# Substitutions in a nanobody against acyl carrier protein

The target was acyl carrier protein from Betaproteobacteria.

Target sequence: MDYKSIEEVVLKALAAVLKCEVTSDFSRENTPQWDSLKHIEVIFTVEDELDIQFTEDEMGGLDSVSSIVGTILTRHAT

Starting nanobody: QVQLQESGGGLVQPGGSLRLSCAASGTIHKYSVLGWYRQAPGKERELVASIFSDGGTLYAESVEGRFTISRDNVKNTLYLQMNSLKPEDTAMYYCRDYYYDSWGQGTQVTVSS

Folding the sequences together gives this model.
Amino acid sequence: MDYKSIEEVVLKALAAVLKCEVTSDFSRENTPQWDSLKHIEVIFTVEDELDIQFTEDEMGGLDSVSSIVGTILTRHAT
Amino acid sequence: QVQLQESGGGLVQPGGSLRLSCAASGTIHKYSVLGWYRQAPGKERELVASIFSDGGTLYAESVEGRFTISRDNVKNTLYLQMNSLKPEDTAMYYCRDYYYDSWGQGTQVTVSS
Repeated sequence: MDYKSIEEVVLKALAAVLKCEVTSDFSRENTPQWDSLKHIEVIFTVEDELDIQFTEDEMGGLDSVSSIVGTILTRHAT
Repeated sequence: QVQLQESGGGLVQPGGSLRLSCAASGTIHKYSVLGWYRQAPGKERELVASIFSDGGTLYAESVEGRFTISRDNVKNTLYLQMNSLKPEDTAMYYCRDYYYDSWGQGTQVTVSS
């Protein structure tokens, strides 16, 4: 998997769950509608689409498009 | 595409410190994910540390607390501060830009008494 493929999956999942256009600058801190329930839905959608499972120690750091993409690229892509 | 060049490797005694640099030949993309990898002879290349575009970091368990990754977006440079070095840290160290899928040529770090 390459950067653009992973970014596309994450942005599409986030856009579908939040029902708005999103960019890689989005985070839970800067996006009030990205609440805990929506976050769980985003993470499950990404895990299902990419056939990956985030570890428990990773889950606490998945708070932005940047961190989700970066974690996948560095820990879950070959 | 960017070209990456590591520097700062060398021979150091156990317990010593080194600072590696990785200079990019062009602008690192604002969304780039950057990382340091290492490969010891006869072993697979392994992730040492990564830094995300928002400043978040991940470290391999074996280096956590001893190594610090950082980036300077103005200078287009990635750094790895390595403290409390051990013989098992001996390896060729490579930087990577995941956005452009680019690797550096590597810099050798040798930790030996």

All structures and effects on binding described here were predicted by computer, and none was measured.

## CDR2 and the neighbouring CDR1

The first mutant carried Ser53→Asp and Leu58→Phe (numbered sequentially along the chain), and it underperformed the starting design in silico. Asp53 still hydrogen-bonded to target Ser66 but lacked the serine's backbone bond, while Phe58 kept the leucine's contact with target Arg75 and lost target Thr71. Nearby contacts also disappeared, including binder Val33 against target Leu73, suggesting a looser fit overall. The starting design remained the parent, the best design so far and the basis for the next mutant.

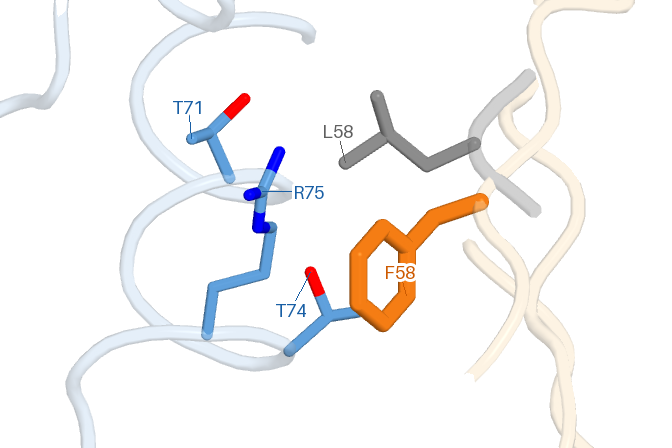
Leu58→Phe beside target Thr71, Thr74 and Arg75, with the old side chain gray, the new one orange and the target's residues blue. Here and below, any dashes link polar atoms that lie close in one sampled model; the text follows the consensus of the predictions, so the two can differ.

Phe52→Thr with Asp54→His underperformed the parent by a wide margin. In the parent, Phe52 lay against target Ser67 and Gly70, and Asp54 hydrogen-bonded to target Ser64 and Ser66 despite the like charge of target Asp63 nearby. The mutant could not be placed reliably on the target, so its new contacts were unknown.

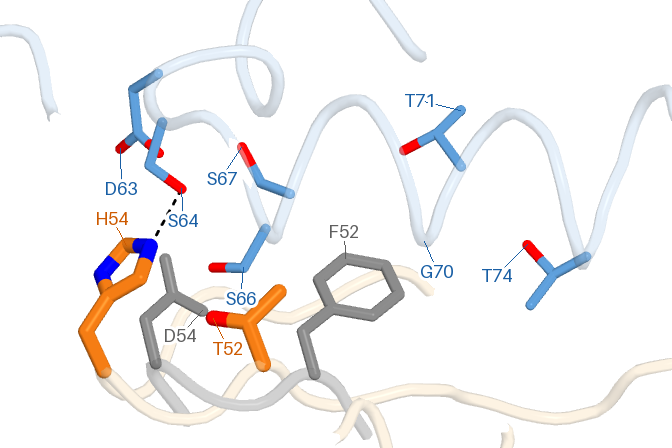
Phe52→Thr and Asp54→His near target Asp63, Ser64, Ser66, Ser67 and Gly70.

Pairing Val33→Pro with Asp54→His also underperformed badly in silico. Val33, in CDR1, had supplied a small hydrophobic surface against target Gly70 and Leu73. Proline restricts the backbone and removes an amide hydrogen, but without a dependable model of the complex, neither substitution could be singled out.

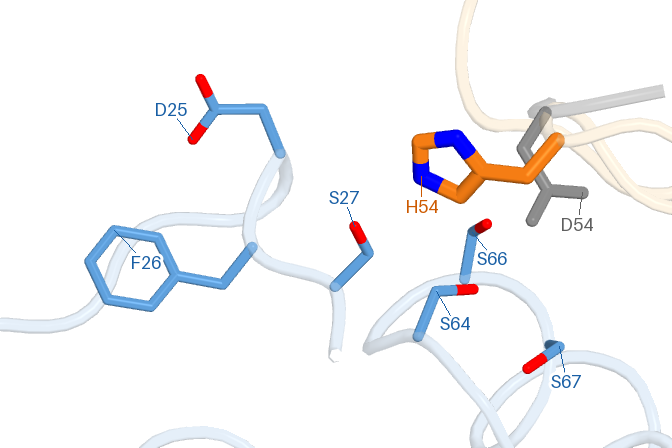
Asp54→His with target Asp25, Ser27, Ser64 and Ser66.

A mutant combining Val33→Pro, Asp54→His and Tyr59→Phe fell far below the parent. Tyr59 had bonded to target Arg75 through the backbone, an interaction that should not need the ring's hydroxyl. Removing that hydroxyl did not rescue the previous pair, and the binding mode stayed uncertain.

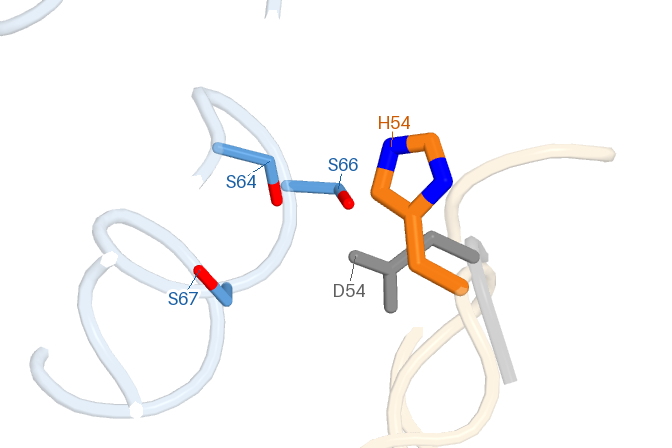
Asp54→His next to target Ser64, Ser66 and Ser67.

Ser53→Val plus Leu58→Val strongly underperformed in silico and gave no trustworthy complex. Valine lacks the hydroxyl that Ser53 had offered target Ser66, and it is shorter than the leucine that had reached target Thr71 and Arg75. Either loss may have mattered in this parent.

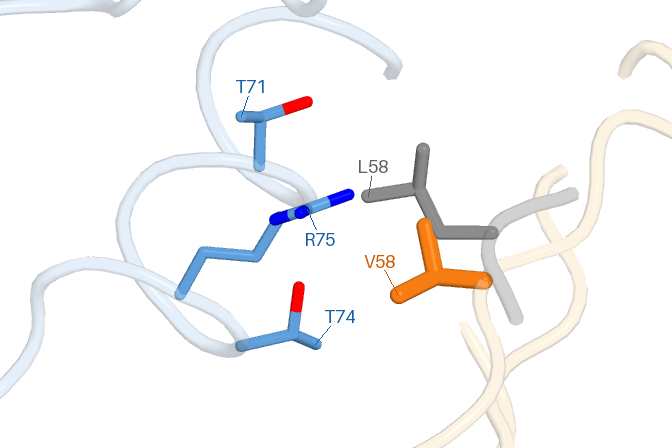
Leu58→Val facing target Thr71, Thr74 and Arg75.

With Phe52→Thr, Ser53→Tyr and Asp54→His together, the nanobody again underperformed severely. These consecutive residues had met target Ser64, Ser66, Ser67 and Gly70, where a loop runs into a helix. No clear arrangement emerged for their replacements, so the tyrosine did not repair the Thr52 and His54 pair.

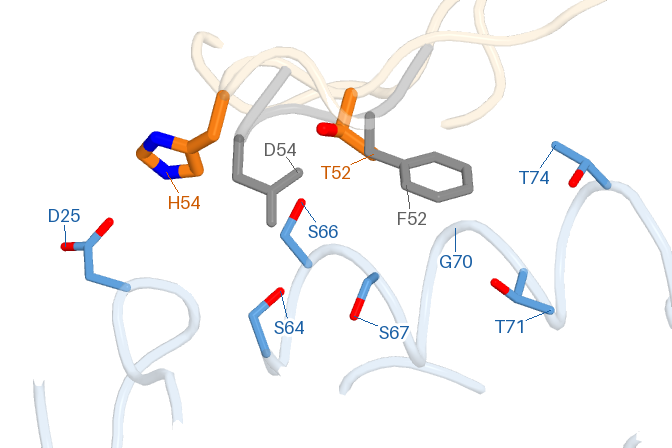
Phe52→Thr and Asp54→His laid onto the parent's pose, near target Ser64, Ser66, Ser67 and Gly70.

The combination of Val33→Pro, Leu34→Met and Asp54→His underperformed in silico, though less severely. Pro33 touched target Tyr3 and Ser66 in place of Gly70 and Leu73. His54 hydrogen-bonded to the backbone of target Asp25 and rested against target Ser27 and Ser64, while binder Leu47 and Ser50 both left target Thr74. The nanobody appeared to have shifted away from that end of the helix.

Met34 alone distinguished this mutant from the much poorer Pro33 and His54 pair. Neither leucine nor methionine there made a stable target contact, so its effect was presumably indirect.

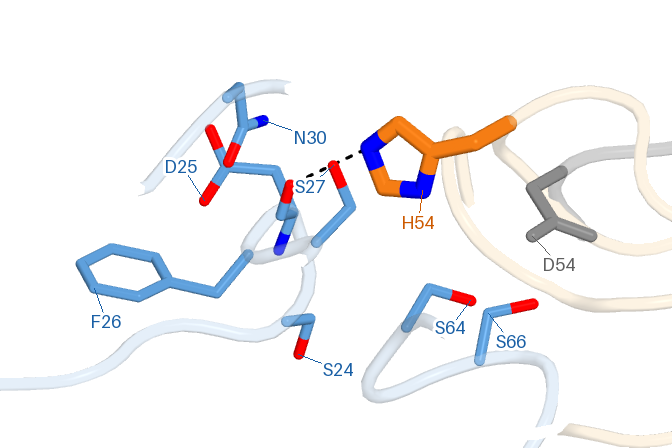
Asp54→His among target Asp25, Ser27, Ser64 and Ser66.

## The tyrosines of CDR1 and CDR3

Ser50→Leu with Tyr98→Asn greatly underperformed the parent, which was still the starting design. Ser50 had sat against target Thr74, and Tyr98 had covered target Leu73 and Thr74. The mutant's orientation was unresolved. Leucine may have crowded the helix, or the small, polar asparagine may have left its hydrophobic surface uncovered.

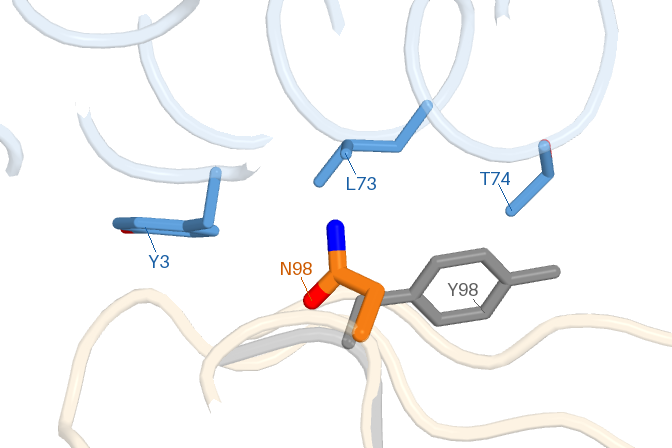
Tyr98→Asn overlaid on the parent's pose, with target Tyr3, Leu73 and Thr74.

Tyr31→Asn and Ser53→Asn produced another large drop in silico. Tyr31 had lain across target Ser24 and Asp25, hydrogen-bonding to the latter, and had made a backbone bond to target Tyr3. Asparagine can form hydrogen bonds but has neither the ring's reach nor its surface. That was a plausible cause, although no reliable complex was obtained and position 53 changed too.

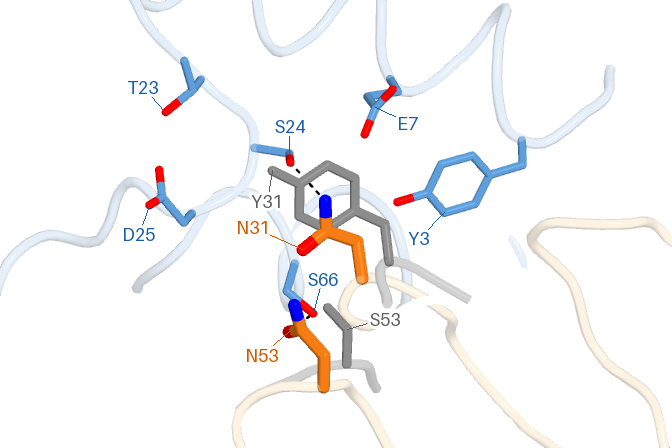
Tyr31→Asn and Ser53→Asn near target Tyr3, Ser24, Asp25 and Ser66.

The mutant bearing Tyr31→Trp, Tyr98→Gln and Tyr99→Leu underperformed heavily and found no well-defined position on the target. It enlarged the ring beside target Ser24 and Asp25 and removed both of these CDR3 rings, including that of Tyr99 against target Tyr3. Lost aromatic packing may have contributed.

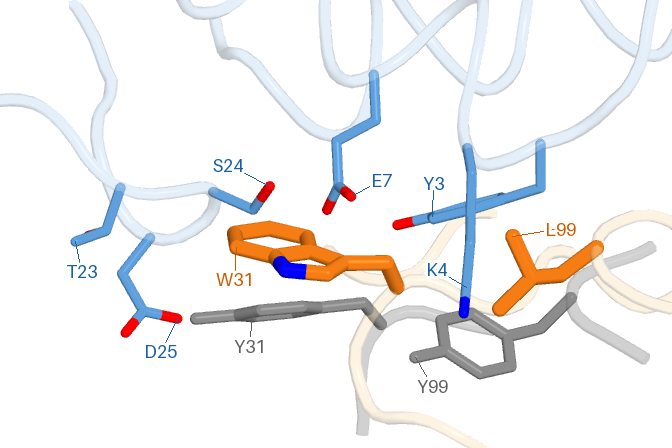
Tyr31→Trp and Tyr99→Leu superimposed on the parent's pose, beside target Tyr3, Lys4, Ser24 and Asp25.

## The helix face around target Gly70

Val33→Leu with Asp54→His underperformed markedly in silico. Leucine is longer than valine and may have fitted poorly against target Gly70 and Leu73, while histidine removed the carboxylate near target Ser64. The model was too uncertain to separate these explanations.

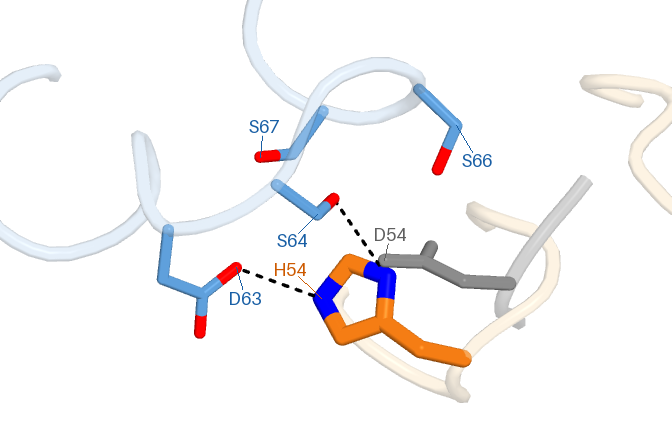
Asp54→His beside target Asp63, Ser64, Ser66 and Ser67.

Val33→Pro, Phe52→Thr and Asp54→His together outperformed the parent in silico. Pro33 retained the valine's contacts with target Gly70 and Leu73 and added target Tyr3 and Thr74. Thr52 stayed on target Gly70 but gave up Ser67, which His54 now touched while hydrogen-bonding to target Ser66. Elsewhere, binder Lys30 gained a salt bridge to target Asp25 and binder Tyr98 reached target Ala77, although the backbone bonds at binder positions 31 and 53 were lost.

His54 with only Pro33, or with only Thr52, had fared far worse, so in this setting the proline and threonine depended on each other. Glycine leaves a helix surface open to close approach, and removing the bulky phenylalanine perhaps let the proline settle there. This mutant became the parent, carrying all three substitutions forward.

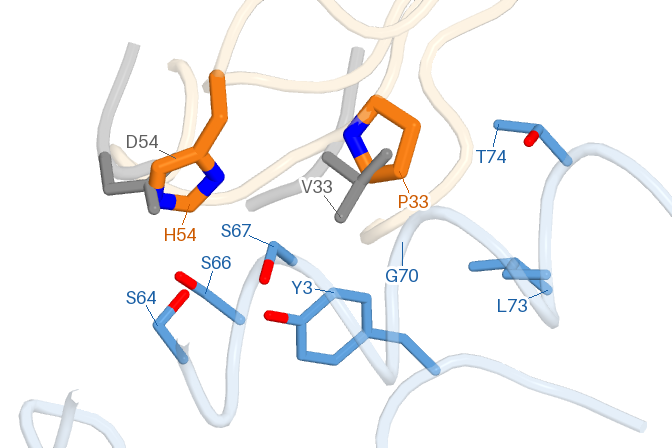
Val33→Pro and Asp54→His with target Tyr3, Ser66, Ser67, Gly70, Leu73 and Thr74.

## The interface rim and the target's serine cluster

Against the new parent, Tyr31→His, Leu58→Arg and Tyr99→Phe underperformed by a large margin. His31 kept the contact with target Ser66 but lost target Ser24 and the hydrogen bond to target Asp25. Arg58 still lay against target Arg75, now bringing like charges together. Phe99 preserved the contacts with target Tyr3 and Lys4, which made the other two substitutions the likelier causes.

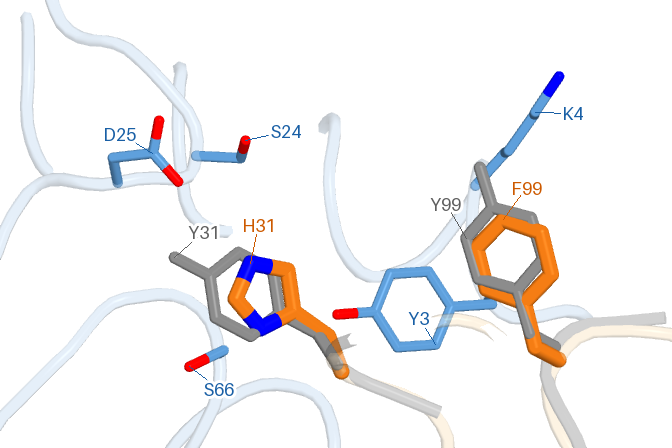
Tyr31→His and Tyr99→Phe near target Tyr3, Lys4, Ser24, Asp25 and Ser66.

Ser53→Tyr with the reversion His54→Asp outperformed the parent in silico. Where histidine had hydrogen-bonded only to target Ser66, Asp54 bonded to target Ser64, Ser66 and the backbone of Ser67. A carboxylate suits the start of a helix, where hydroxyls and exposed backbone amides offer donors. Ser53 had made no lasting contact in this parent, and Tyr53 only grazed target Ser66.

Binder His29 also gained target Tyr3, and binder Thr57 made a backbone bond to target Arg75, while the salt bridge and hydrogen bond to target Asp25 and the contact with target Ala77 disappeared. The contacts pointed toward the aspartate, but the substitutions were not tested separately in this parent. Both were carried forward.

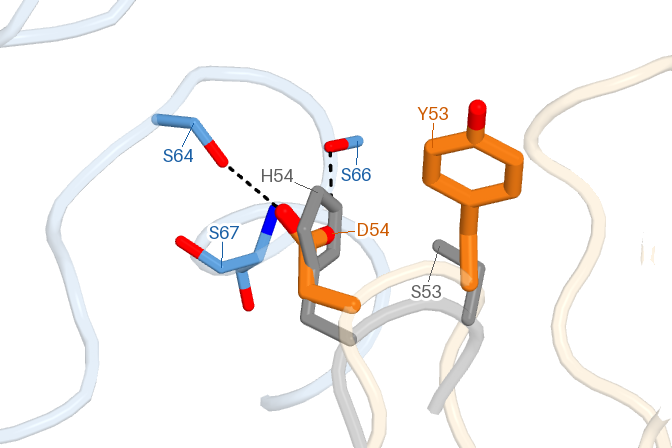
Ser53→Tyr and His54→Asp at target Ser64, Ser66 and Ser67.

Introducing Asp54→Ser, Thr57→Gln and Tyr99→Gln gave a mutant that sharply underperformed this parent and had no credible docked structure. Serine is probably too short to reproduce the aspartate's hydrogen bonds, and Gln99 offered no ring to target Tyr3 and Lys4. The substitution at 57 might also have disturbed the backbone bond to target Arg75.

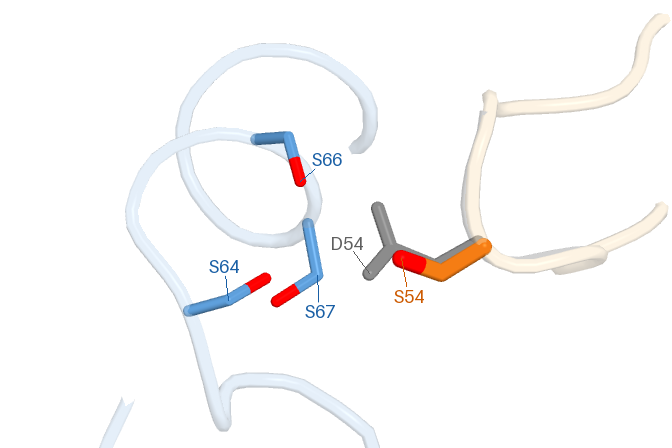
Asp54→Ser placed on the parent's pose, with target Ser64, Ser66 and Ser67.

Thr57→Ala with Tyr98→Asn likewise underperformed greatly in silico, and its placement was unreliable. Alanine could in principle keep the backbone bond to target Arg75, whereas asparagine could hardly cover target Leu73 and Thr74 as tyrosine had. Every mutant that replaced Tyr98 fared very poorly, though each carried other substitutions.

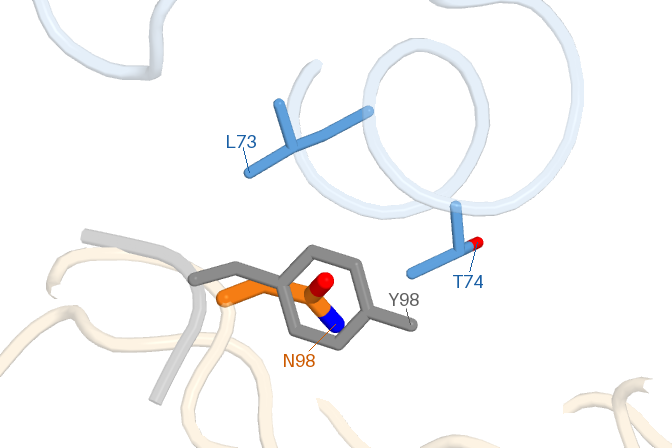
Tyr98→Asn opposite target Leu73 and Thr74.

## The interface as a whole

The best design was the mutant that introduced Tyr53 and restored Asp54. It differed from the start by Val33→Pro, Phe52→Thr and Ser53→Tyr, far outperformed it in silico, and had a confidently predicted interface.

Final nanobody: QVQLQESGGGLVQPGGSLRLSCAASGTIHKYSPLGWYRQAPGKERELVASITYDGGTLYAESVEGRFTISRDNVKNTLYLQMNSLKPEDTAMYYCRDYYYDSWGQGTQVTVSS

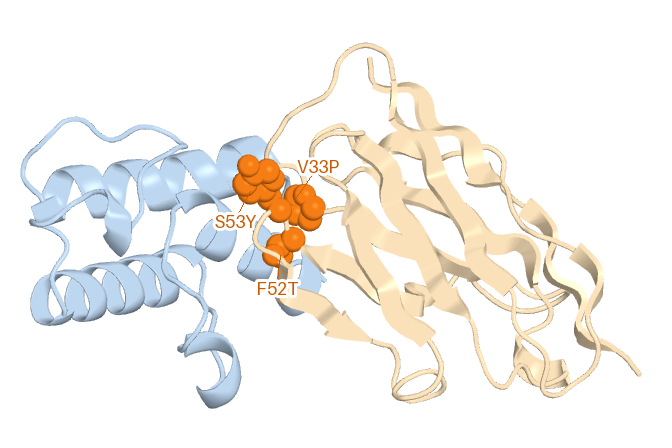
The whole final complex, with the target pale blue, the binder pale orange and the side chains that differ from the start as orange spheres.

The predictions favored compact side chains against the target helix from Gly70 to Thr74: binder Pro33 and Thr52 as a pair, with Ser50 alongside. At the target's Ser64, Ser66 and Ser67, they favored a short hydrogen-bond acceptor, Asp54, accompanied by a Tyr53 whose role the contacts did not explain. Around this centre, the best design kept Tyr31 on target Ser24 and Ser66, Tyr98 on target Leu73 and Thr74, and Tyr99 on target Tyr3 and Lys4. Target Arg75 was met by Leu58 and a backbone bond at position 57.

The predictions disfavored mutants that traded those tyrosines for smaller polar residues, added bulk at 50, shortened Asp54 to serine or placed a positive charge beside target Arg75. Each of these cautions came from combined substitutions, and positions 33 and 52 showed how strongly a residue's predicted value could depend on its neighbours.